# A helical minibinder against a Parabacteroides Rieske domain-containing protein

A protein surface built largely from loops, with oily side chains lying among polar and acidic ones, poses a double problem. A binder must cover the nonpolar groups closely while leaving the polar groups either water or a suitable partner. That was the problem set for a 70-residue minibinder by a Rieske domain-containing protein from Parabacteroides.

Target sequence: MKMRKVLFLISLLISFSCTQTEDNYFPSYRVNLELDLTFEDKALNEQMAYKTYIAGQTSGLAASELTGFGGVLVYHGLTGIAAYDLACPYEQKRSIRIEVDSTKLYAICPECGSTFNIWEGTGTHISGPATRGLKIYSTIQTGNKIIVTN

Starting binder sequence: DLKRDILLLVLRRKKGLSSASTTISRIREYLRENPSPEARERVRRLIREAIAMTGTSTSLFEYIYNEVTD

Backbone model:
């Protein structure tokens, strides 16, 4: 019965394939935000509205709330609420943050000029030296509460 | 806001999304409250600007304009 040994060897090879992670991205920090669309975050009820959350800088954050590497951009897009890390994927520094442009459809890094789609919920790179899109976080909406997490 | 509503309508049509009745109703109400050639031209201009800004097909202009003026 040689098939069990072959399956075991294939299983070991599959386990090692996860070691091919690229290292040219900023570290993953935890995100945990609770948003209240009836009070502090009610502006997010309108499409194309956005709000930024930076632990230690944004007022009203609970001590337990965590905002990832550069902070969190929460954007009410076409099909729902999306959340992105504020850190530019090219610069990879906690203090170099993308900014929402005048159309409210795109985000632009002020240092390198990389531009990203924020209206579709994908954070996709459009132009400039970045080789990746924005880091995206999960959003879970239950009624008027939104949990942003990774 | 009229500009925002038109932009959202154009984006929904770019993505092939069918539901937009609330947005369309708000734009139609603007035109009912402002029954002038100037208001209609403002809506046409905003649709053209939104199409350009979003890279939407210009062929959608007449479809979108007809939706809000019906």
């Amino acid at each position: 019965m040689k098939m069990r040994k072959v399956l075991f060897l294939i299983s070991l090879l599959i386990s090692f394939s996860c070691t091919q992670t690229e290292d040219n991205y900023f570290p993953s920090y935890r995100v945990n935000l609770e948003l209240d669309l009836t009070f502090e975050d009610k502006a997010l009820n309108e499409q194309m509205a956005y709000k930024t959350y930076i632990a230690g800088q944004t007022s009203g954050l609970a001590a337990s709330e965590l905002t990832g590497f550069g902070g969190v951009l929460v954007y009410h897009g076409l099909t729902g609420i999306a959340a992105y890390d504020l850190a530019c994927p090219y610069e990879q520094k906690r203090s170099i943050r993308i900014e929402v442009d005048s159309t409210k459809l795109y985000a632009i890094c002020p240092e390198c000029g990389s531009t990203f789609n924020i209206w579709e919920g994908t954070g996709t790179h459009i132009s400039g030296p970045a080789t990746r899109g924005l880091k995206i976080y999960s959003t879970i909406q239950t009624g008027n509460k939104i949990i942003v997490t990774n | 806001d009229l500009k925002r509503d038109i932009l959202l309508l154009v984006l929904r049509r770019k993505k092939g999304l069918s539901s937009a009745s609330t947005t369309i109703s708000r734009i139609r109400e603007y035109l009912r409250e402002n029954p002038s050639p100037e208001a209609r031209e403002r809506v046409r201009r905003l649709i053209r600007e939104a199409i350009a800004m979003t890279g939407t097909s210009t062929s959608l202009f007449e479809y979108i304009y007809n939706e809000v003026t019906d």

All structures here were computed, and every change in binding reflects a model's assessment of the interface rather than a measurement.

At the outset, the binder's first helix ran from the target's Glu46, Gln47 and Met48 to its Leu78, Trp119 and Glu120. The following loop also touched Leu78, and the third helix met the target's Thr103 and Tyr106. Each round altered the current lead, initially the starting binder, and was judged against it.

1. Binder Arg12, which lay against the target's Leu78, was changed to Thr, and Met53, which touched the target's Thr103 and shared a backbone hydrogen bond with Tyr106, to Ile. So edited, the binder was predicted to bind more strongly, and it became the current lead. Thr12 only grazed Leu78, Ile53 kept the methionine's contacts, and binder Leu11 now reached the target's Leu105. Closer nonpolar packing may have helped, but neither replacement could be credited alone.

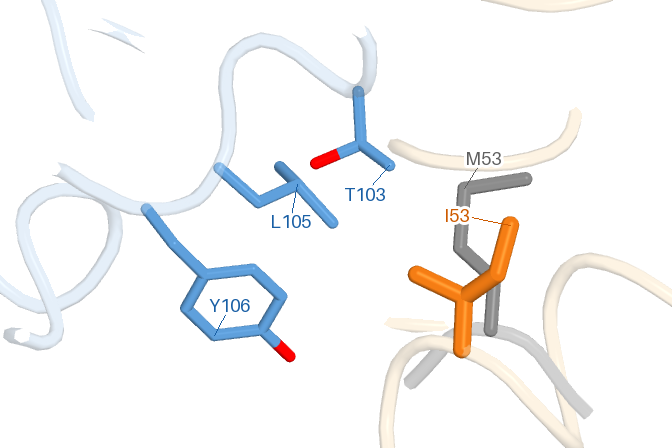
Met53 to Ile near the target's Thr103, Leu105 and Tyr106, with the old side chain gray, the new one orange and target residues blue. These views use one predicted model apiece and draw its polar contacts as dashes; the description keeps to bonds found in a majority of the models.

2. Leu17, in the binder's loop, rested on the target's Leu78 and was changed to Arg. With this replacement, predicted binding was severely compromised, and the lead stood. The model found no dependable placement for the variant. A charged guanidinium group was probably a poor substitute for hydrocarbon beside a leucine.

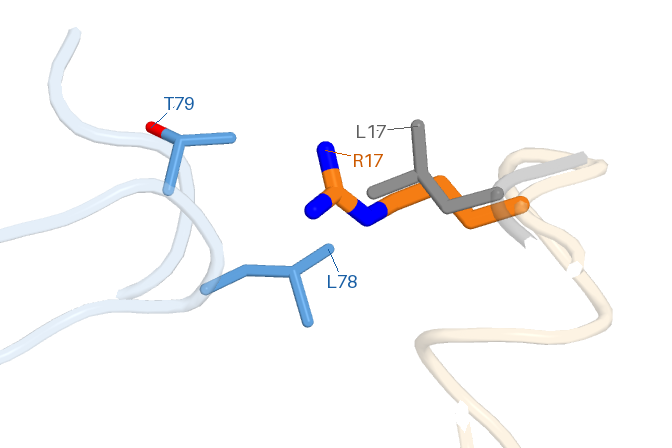
Leu17 to Arg, with the target's Leu78 and Thr79.

3. Binder Leu17, against the target's Leu78, was changed to Gln, and Ile53, by the target's Thr103 and Tyr106, to Tyr. The computed effect on binding was highly unfavorable, and both were discarded. No reliable complex emerged. The polar amide may have suited Leu78 poorly, or the aromatic ring may have crowded its neighbors; the round could not separate the two.

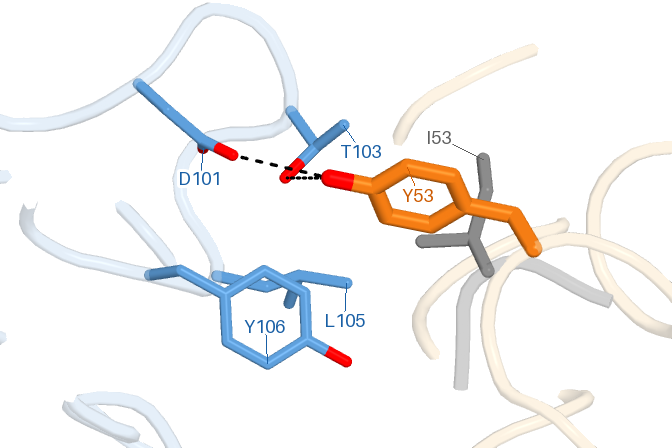
Ile53 to Tyr, with the target's Asp101, Thr103, Leu105 and Tyr106.

4. Leu8, on the binder's first helix against the target's Gln47 and Met48, was changed to Ala. The Ala8 form was predicted to grip the target far less tightly and was set aside. Its position on the target was uncertain. A lone methyl group presumably could not span the gap that leucine had filled.

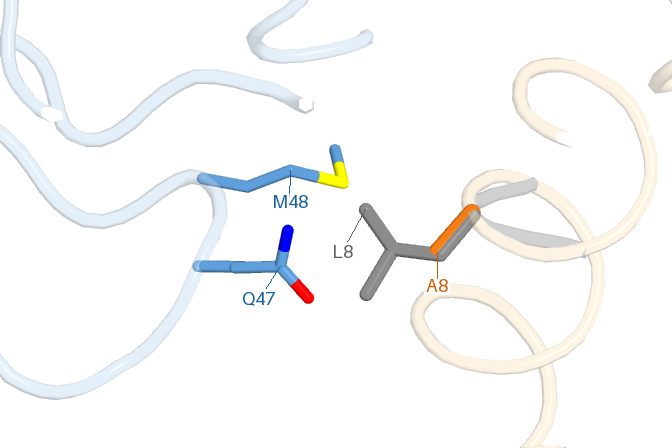
Leu8 to Ala, laid onto the earlier design's pose, with the target's Gln47 and Met48.

5. The same Leu8, still against the target's Gln47 and Met48, was changed to Met. This appeared in the model to improve binding, and the variant became the current lead. Met8 kept both partners. Elsewhere, binder Lys15 lay more closely against the target's Glu120, and Ile53 gained the contact with the target's Leu105 that Leu11 now lost. The flexible, unbranched side chain may have let the helices settle more snugly.

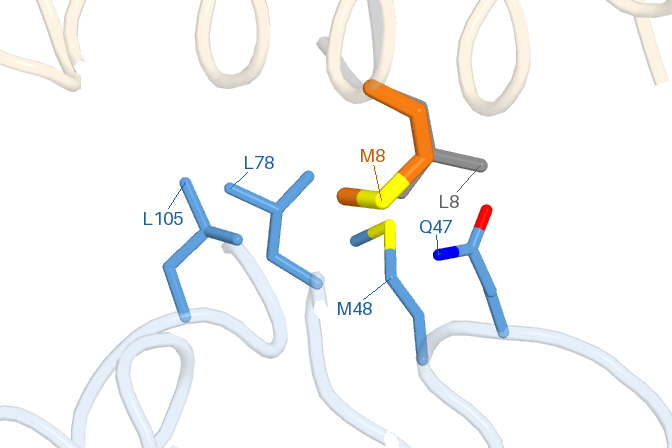
Leu8 to Met, with the target's Gln47, Met48, Leu78 and Leu105.

6. Leu60, on the binder's fourth helix and without lasting contact with the target, was changed to Met. This rendered the binder neither appreciably more nor less potent in predicted binding, and leucine was retained. Met60 also stayed clear of the target, which probably explained the indifference.

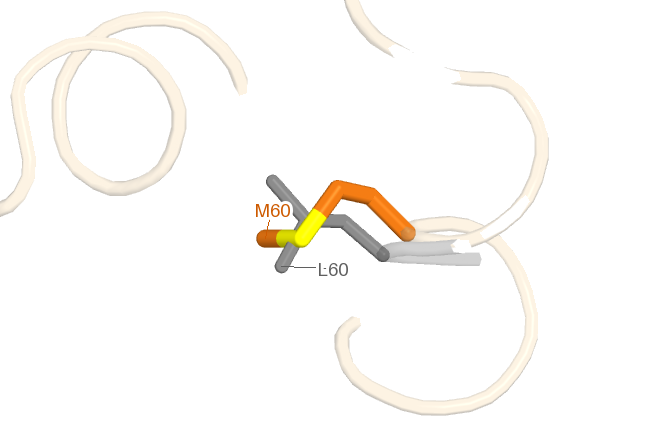
Leu60 to Met, with no target residue close enough to be drawn.

7. Binder Met8, against the target's Gln47 and Met48, was changed to Val, and Leu17, against the target's Leu78, to Ala. Edited in this way, the binder was expected to bind much less strongly, so the lead was unchanged. Val8 reached only Gln47, Ala17 held no persistent contact, and binder Arg4 lost its touch on Met48. Both shorter side chains gave up nonpolar contact, and either could have been responsible.

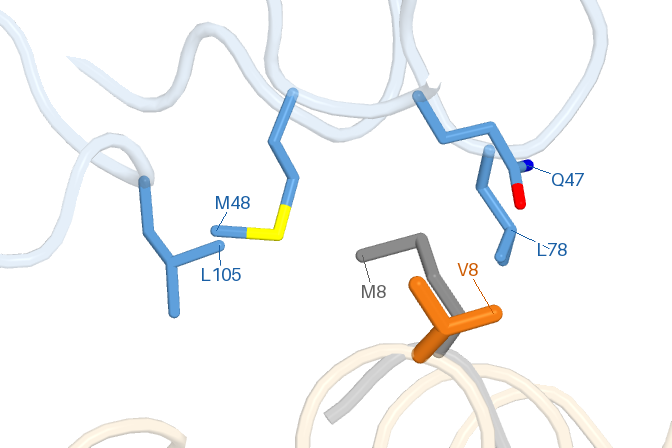
Met8 to Val, with the target's Gln47, Met48, Leu78 and Leu105.

8. Binder Arg4, which formed a salt bridge with the target's Glu46 and lay along Gln47 and Met48, was changed to His, and Leu11, against the target's Leu78 and Trp119, to Ile. Modelled binding was badly compromised, and neither was kept. His4 instead hydrogen-bonded to the backbone of the target's Ser102 and touched Thr103 and Lys104, while Ile11 traded Leu78 for Leu105. Binder Leu7 moved from Met48 to Thr103 and Leu105, and binder Lys15 and Ile53 lost their packing with Glu120 and Leu105, respectively. The pair seemed to have shifted the first helix across the site.

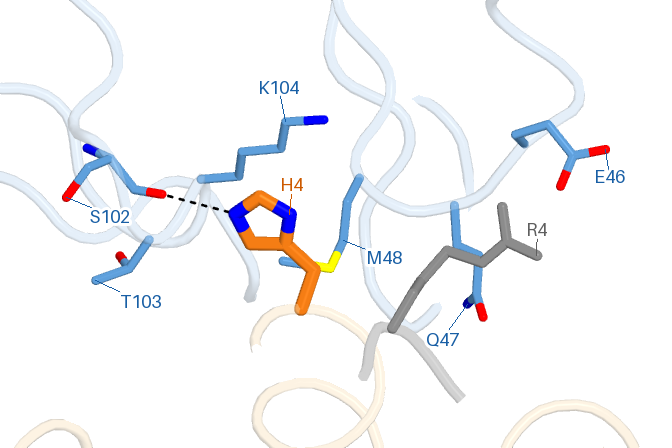
Arg4 to His, with the target's Glu46, Gln47, Met48, Ser102, Thr103 and Lys104.

9. Binder Arg4, the partner of the target's Glu46, Gln47 and Met48, was changed to Thr. The predicted effect was unfavorable, and arginine stayed. Thr4 still touched Gln47 and Met48 but could not form the salt bridge, suggesting that the charge pair with Glu46 contributed something packing alone did not.

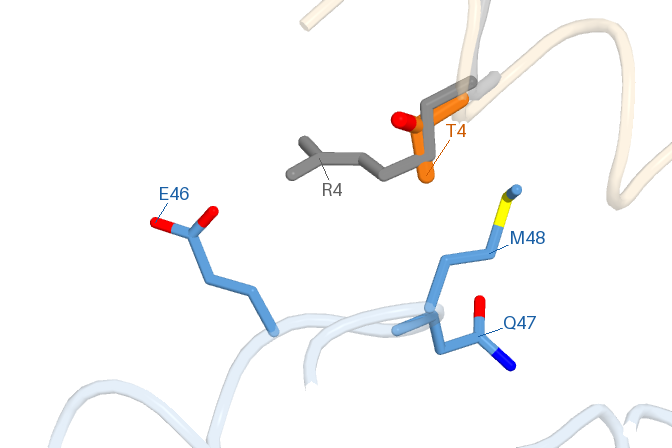
Arg4 to Thr, with the target's Glu46, Gln47 and Met48.

10. Binder Ile53, against the target's Thr103 and Leu105 and hydrogen-bonded to Tyr106, was changed to Thr. The Thr53 form gripped the target less tightly in the model and was dropped. It kept Thr103 and the backbone hydrogen bond but lost Leu105. Threonine branches as isoleucine does, but it is shorter and more polar, and it probably covered that leucine poorly.

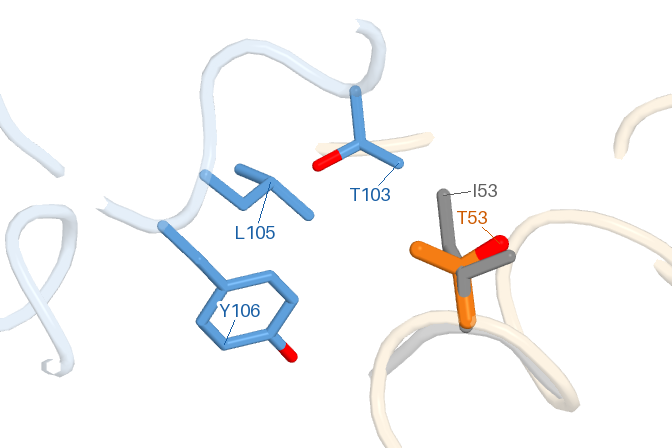
Ile53 to Thr, with the target's Thr103, Leu105 and Tyr106.

11. Leu7, on the binder's first helix against the target's Met48, was changed to Arg, and Ile53, by the target's Thr103, Leu105 and Tyr106, to Leu. Together they appeared to impair computed binding greatly, and the lead stood. Arg7 left Met48 and hydrogen-bonded to the backbone of Thr103, while Leu53 kept Thr103 and Tyr106 but lost Leu105. The new polar bond apparently did not repay the lost nonpolar contacts, though the blame could not be apportioned.

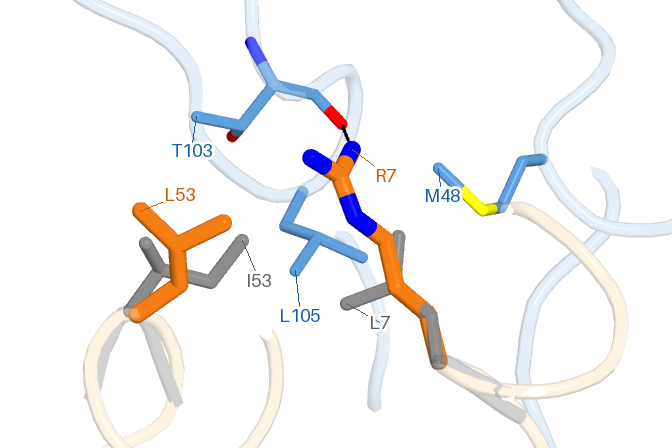
Ile53 to Leu and Leu7 to Arg, with the target's Met48, Thr103 and Leu105.

12. Binder Leu17, resting on the target's Leu78, was changed to Tyr. This left the binder about equally potent in predicted binding, and it was not adopted. Tyr17 kept Leu78 and extended to the target's Thr79. The ring could probably stand in for leucine's nonpolar surface, but the added contact brought no evident benefit.

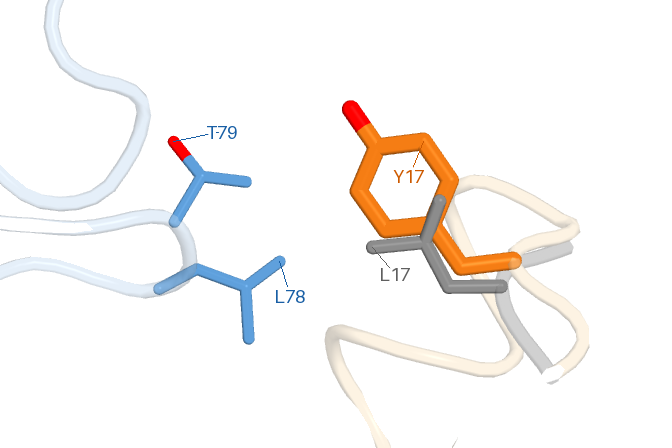
Leu17 to Tyr, with the target's Leu78 and Thr79.

13. Binder Leu7, against the target's Met48, was changed to Arg, and Lys14, against the target's Trp119, to Leu. With these replacements the binder was predicted to bind far less strongly, and both were discarded. The model could not settle on a bound arrangement. Arg7, shared with round 11, was a plausible culprit as a charge beside methionine, but losing the long lysine chain against tryptophan may also have mattered.

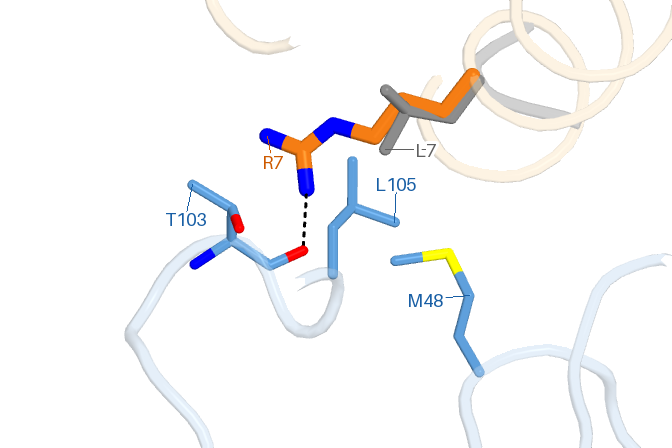
Leu7 to Arg, with the target's Met48, Thr103 and Leu105.

14. Binder Leu11, which met the target's Leu78 and Trp119, was changed to Phe. With phenylalanine there, binding was expected to be severely compromised, so leucine remained. No trustworthy complex was obtained. The rigid ring, although nonpolar, may not have fitted the space beside these residues.

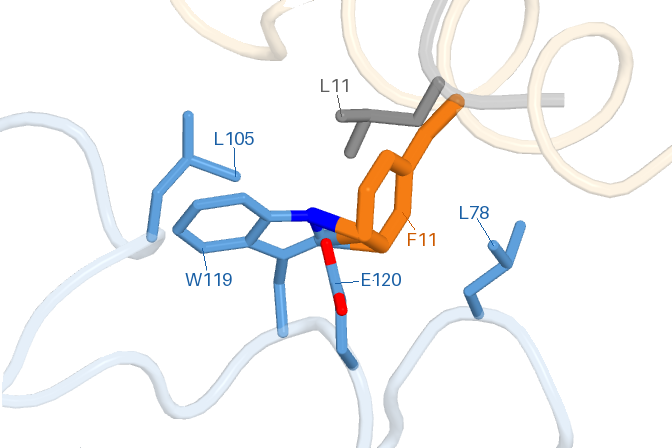
Leu11 to Phe, with the target's Leu78, Leu105, Trp119 and Glu120.

15. Binder Leu11, against the target's Leu78 and Trp119, was next changed to Ile alone. The modelled effect was strongly unfavorable, and the lead was kept. The variant had no well-defined placement. Since the two residues are isomers, the likely cause was shape, with isoleucine branching closer to the backbone. This replacement could by itself have accounted for the predicted loss in round 8.

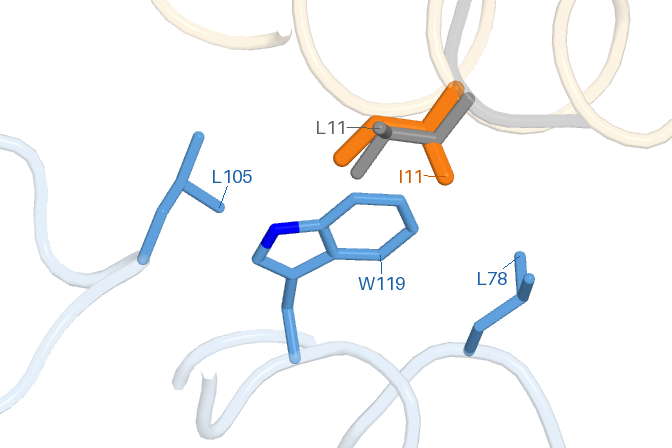
Leu11 to Ile, with the target's Leu78, Leu105 and Trp119.

16. Binder Met8, against the target's Gln47 and Met48, was changed to His. The His8 form was computed to grip the target much less tightly and was not carried forward. Its docking was unresolved. A rigid, polar ring probably could not supply the pliable nonpolar surface of methionine or leucine.

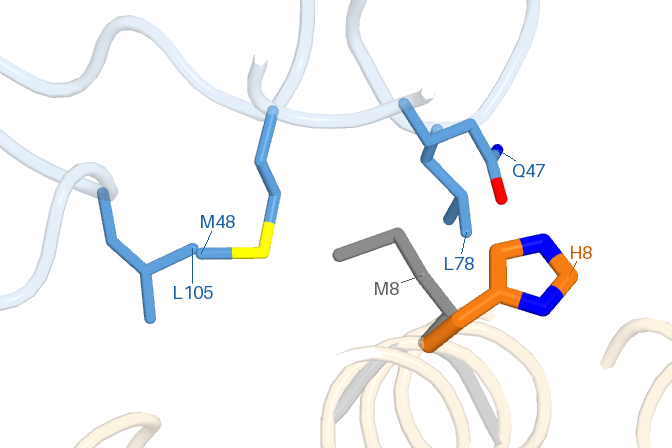
Met8 to His, laid onto the earlier design's pose, with the target's Gln47, Met48, Leu78 and Leu105.

17. Binder Leu11, in contact with the target's Leu78 and Trp119, was changed to Tyr. This appeared to impair predicted binding sharply, and the lead stood. The model again gave no credible arrangement. Taken with Phe and Ile, the result suggested a space closely matched to leucine's shape.

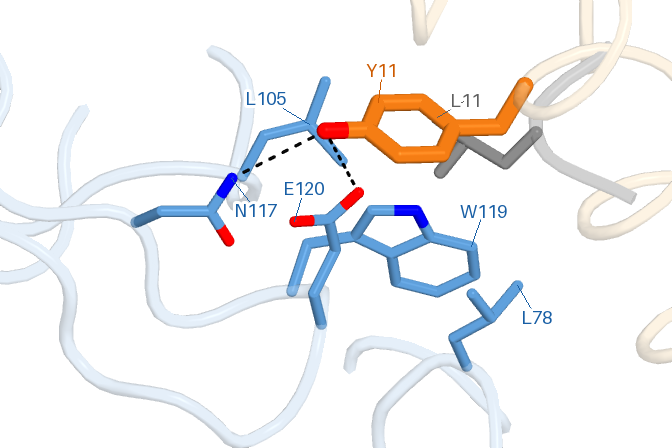
Leu11 to Tyr, with the target's Leu78, Leu105, Asn117, Trp119 and Glu120.

18. Binder Leu7, against the target's Met48, was changed to Ile. This rendered the binder more potent in predicted binding, and the variant became the current lead. Ile7 kept Met48 and also reached the target's Leu105. The earlier branch point, unsuitable at position 11, here seemed to let one side chain bridge both nonpolar neighbors.

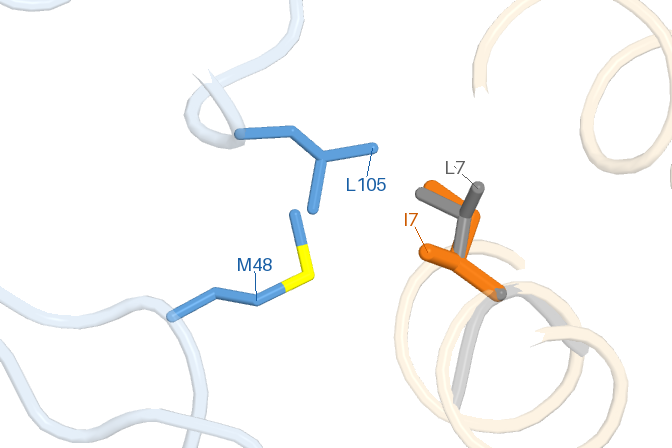
Leu7 to Ile, with the target's Met48 and Leu105.

19. Binder Ile7, against the target's Met48 and Leu105, was changed to Met, and Ile53, by the target's Thr103, Leu105 and Tyr106, to Leu. So edited, the binder was expected to bind far less strongly, and neither replacement was kept. Met7 retained both partners, whereas Leu53 lost Leu105 while keeping its other contacts, as in round 11. That cast suspicion on Leu53, although it was never tested alone.

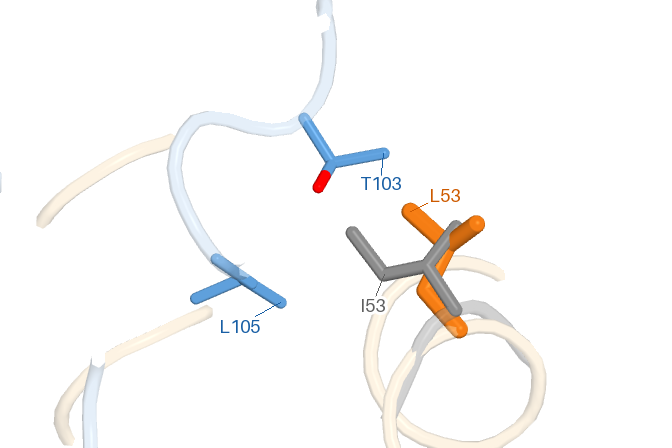
Ile53 to Leu, with the target's Thr103 and Leu105.

The best design overall came from round 18 and carried Leu7 to Ile, Leu8 to Met, Arg12 to Thr and Met53 to Ile. It was predicted to bind far better than the starting binder, with a confidently modelled interface in which Met8 also touched the target's Leu78.

Final binder sequence: DLKRDIIMLVLTRKKGLSSASTTISRIREYLRENPSPEARERVRRLIREAIAITGTSTSLFEYIYNEVTD

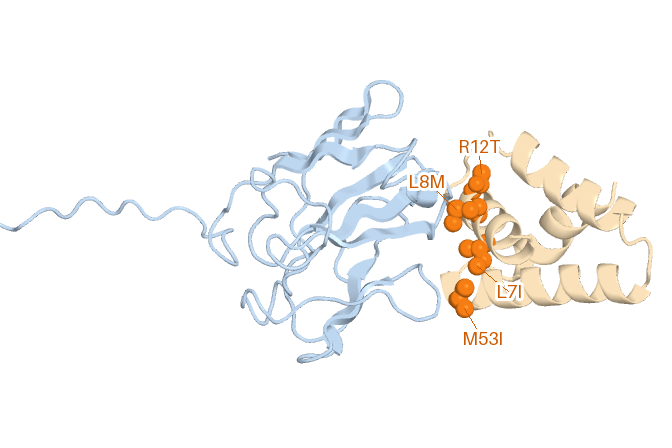
The final complex, with the target pale blue, the binder pale orange and the side chains that differ from the start as orange spheres.

The predictions favored a precisely shaped nonpolar core flanked by charge pairs. On the binder's first helix, they preferred Ile7 across the target's Met48 and Leu105, flexible Met8 against Gln47, Met48 and Leu78, and leucine specifically at position 11 against Leu78 and Trp119. On the third helix, Ile53 covered the target's Thr103 and Leu105 beside a backbone hydrogen bond with Tyr106. Binder position 17 accepted a sizeable, largely nonpolar side chain, Leu or Tyr, over Leu78. At one edge, binder Arg4 was favored for its salt bridge with the target's Glu46. At the other, binder Lys15 paired with Glu120 and joined Lys14 against Trp119, though neither lysine was varied alone.

The predictions disfavored Ala or His at binder position 8, aromatic rings or Ile at 11, Arg at 17, and Thr at 4 or 53. Arg7 and Leu53 also warranted caution, although they were seen only alongside other replacements. Within the core, the model favored fit over bulk, and even the choice between leucine and isoleucine depended on the position.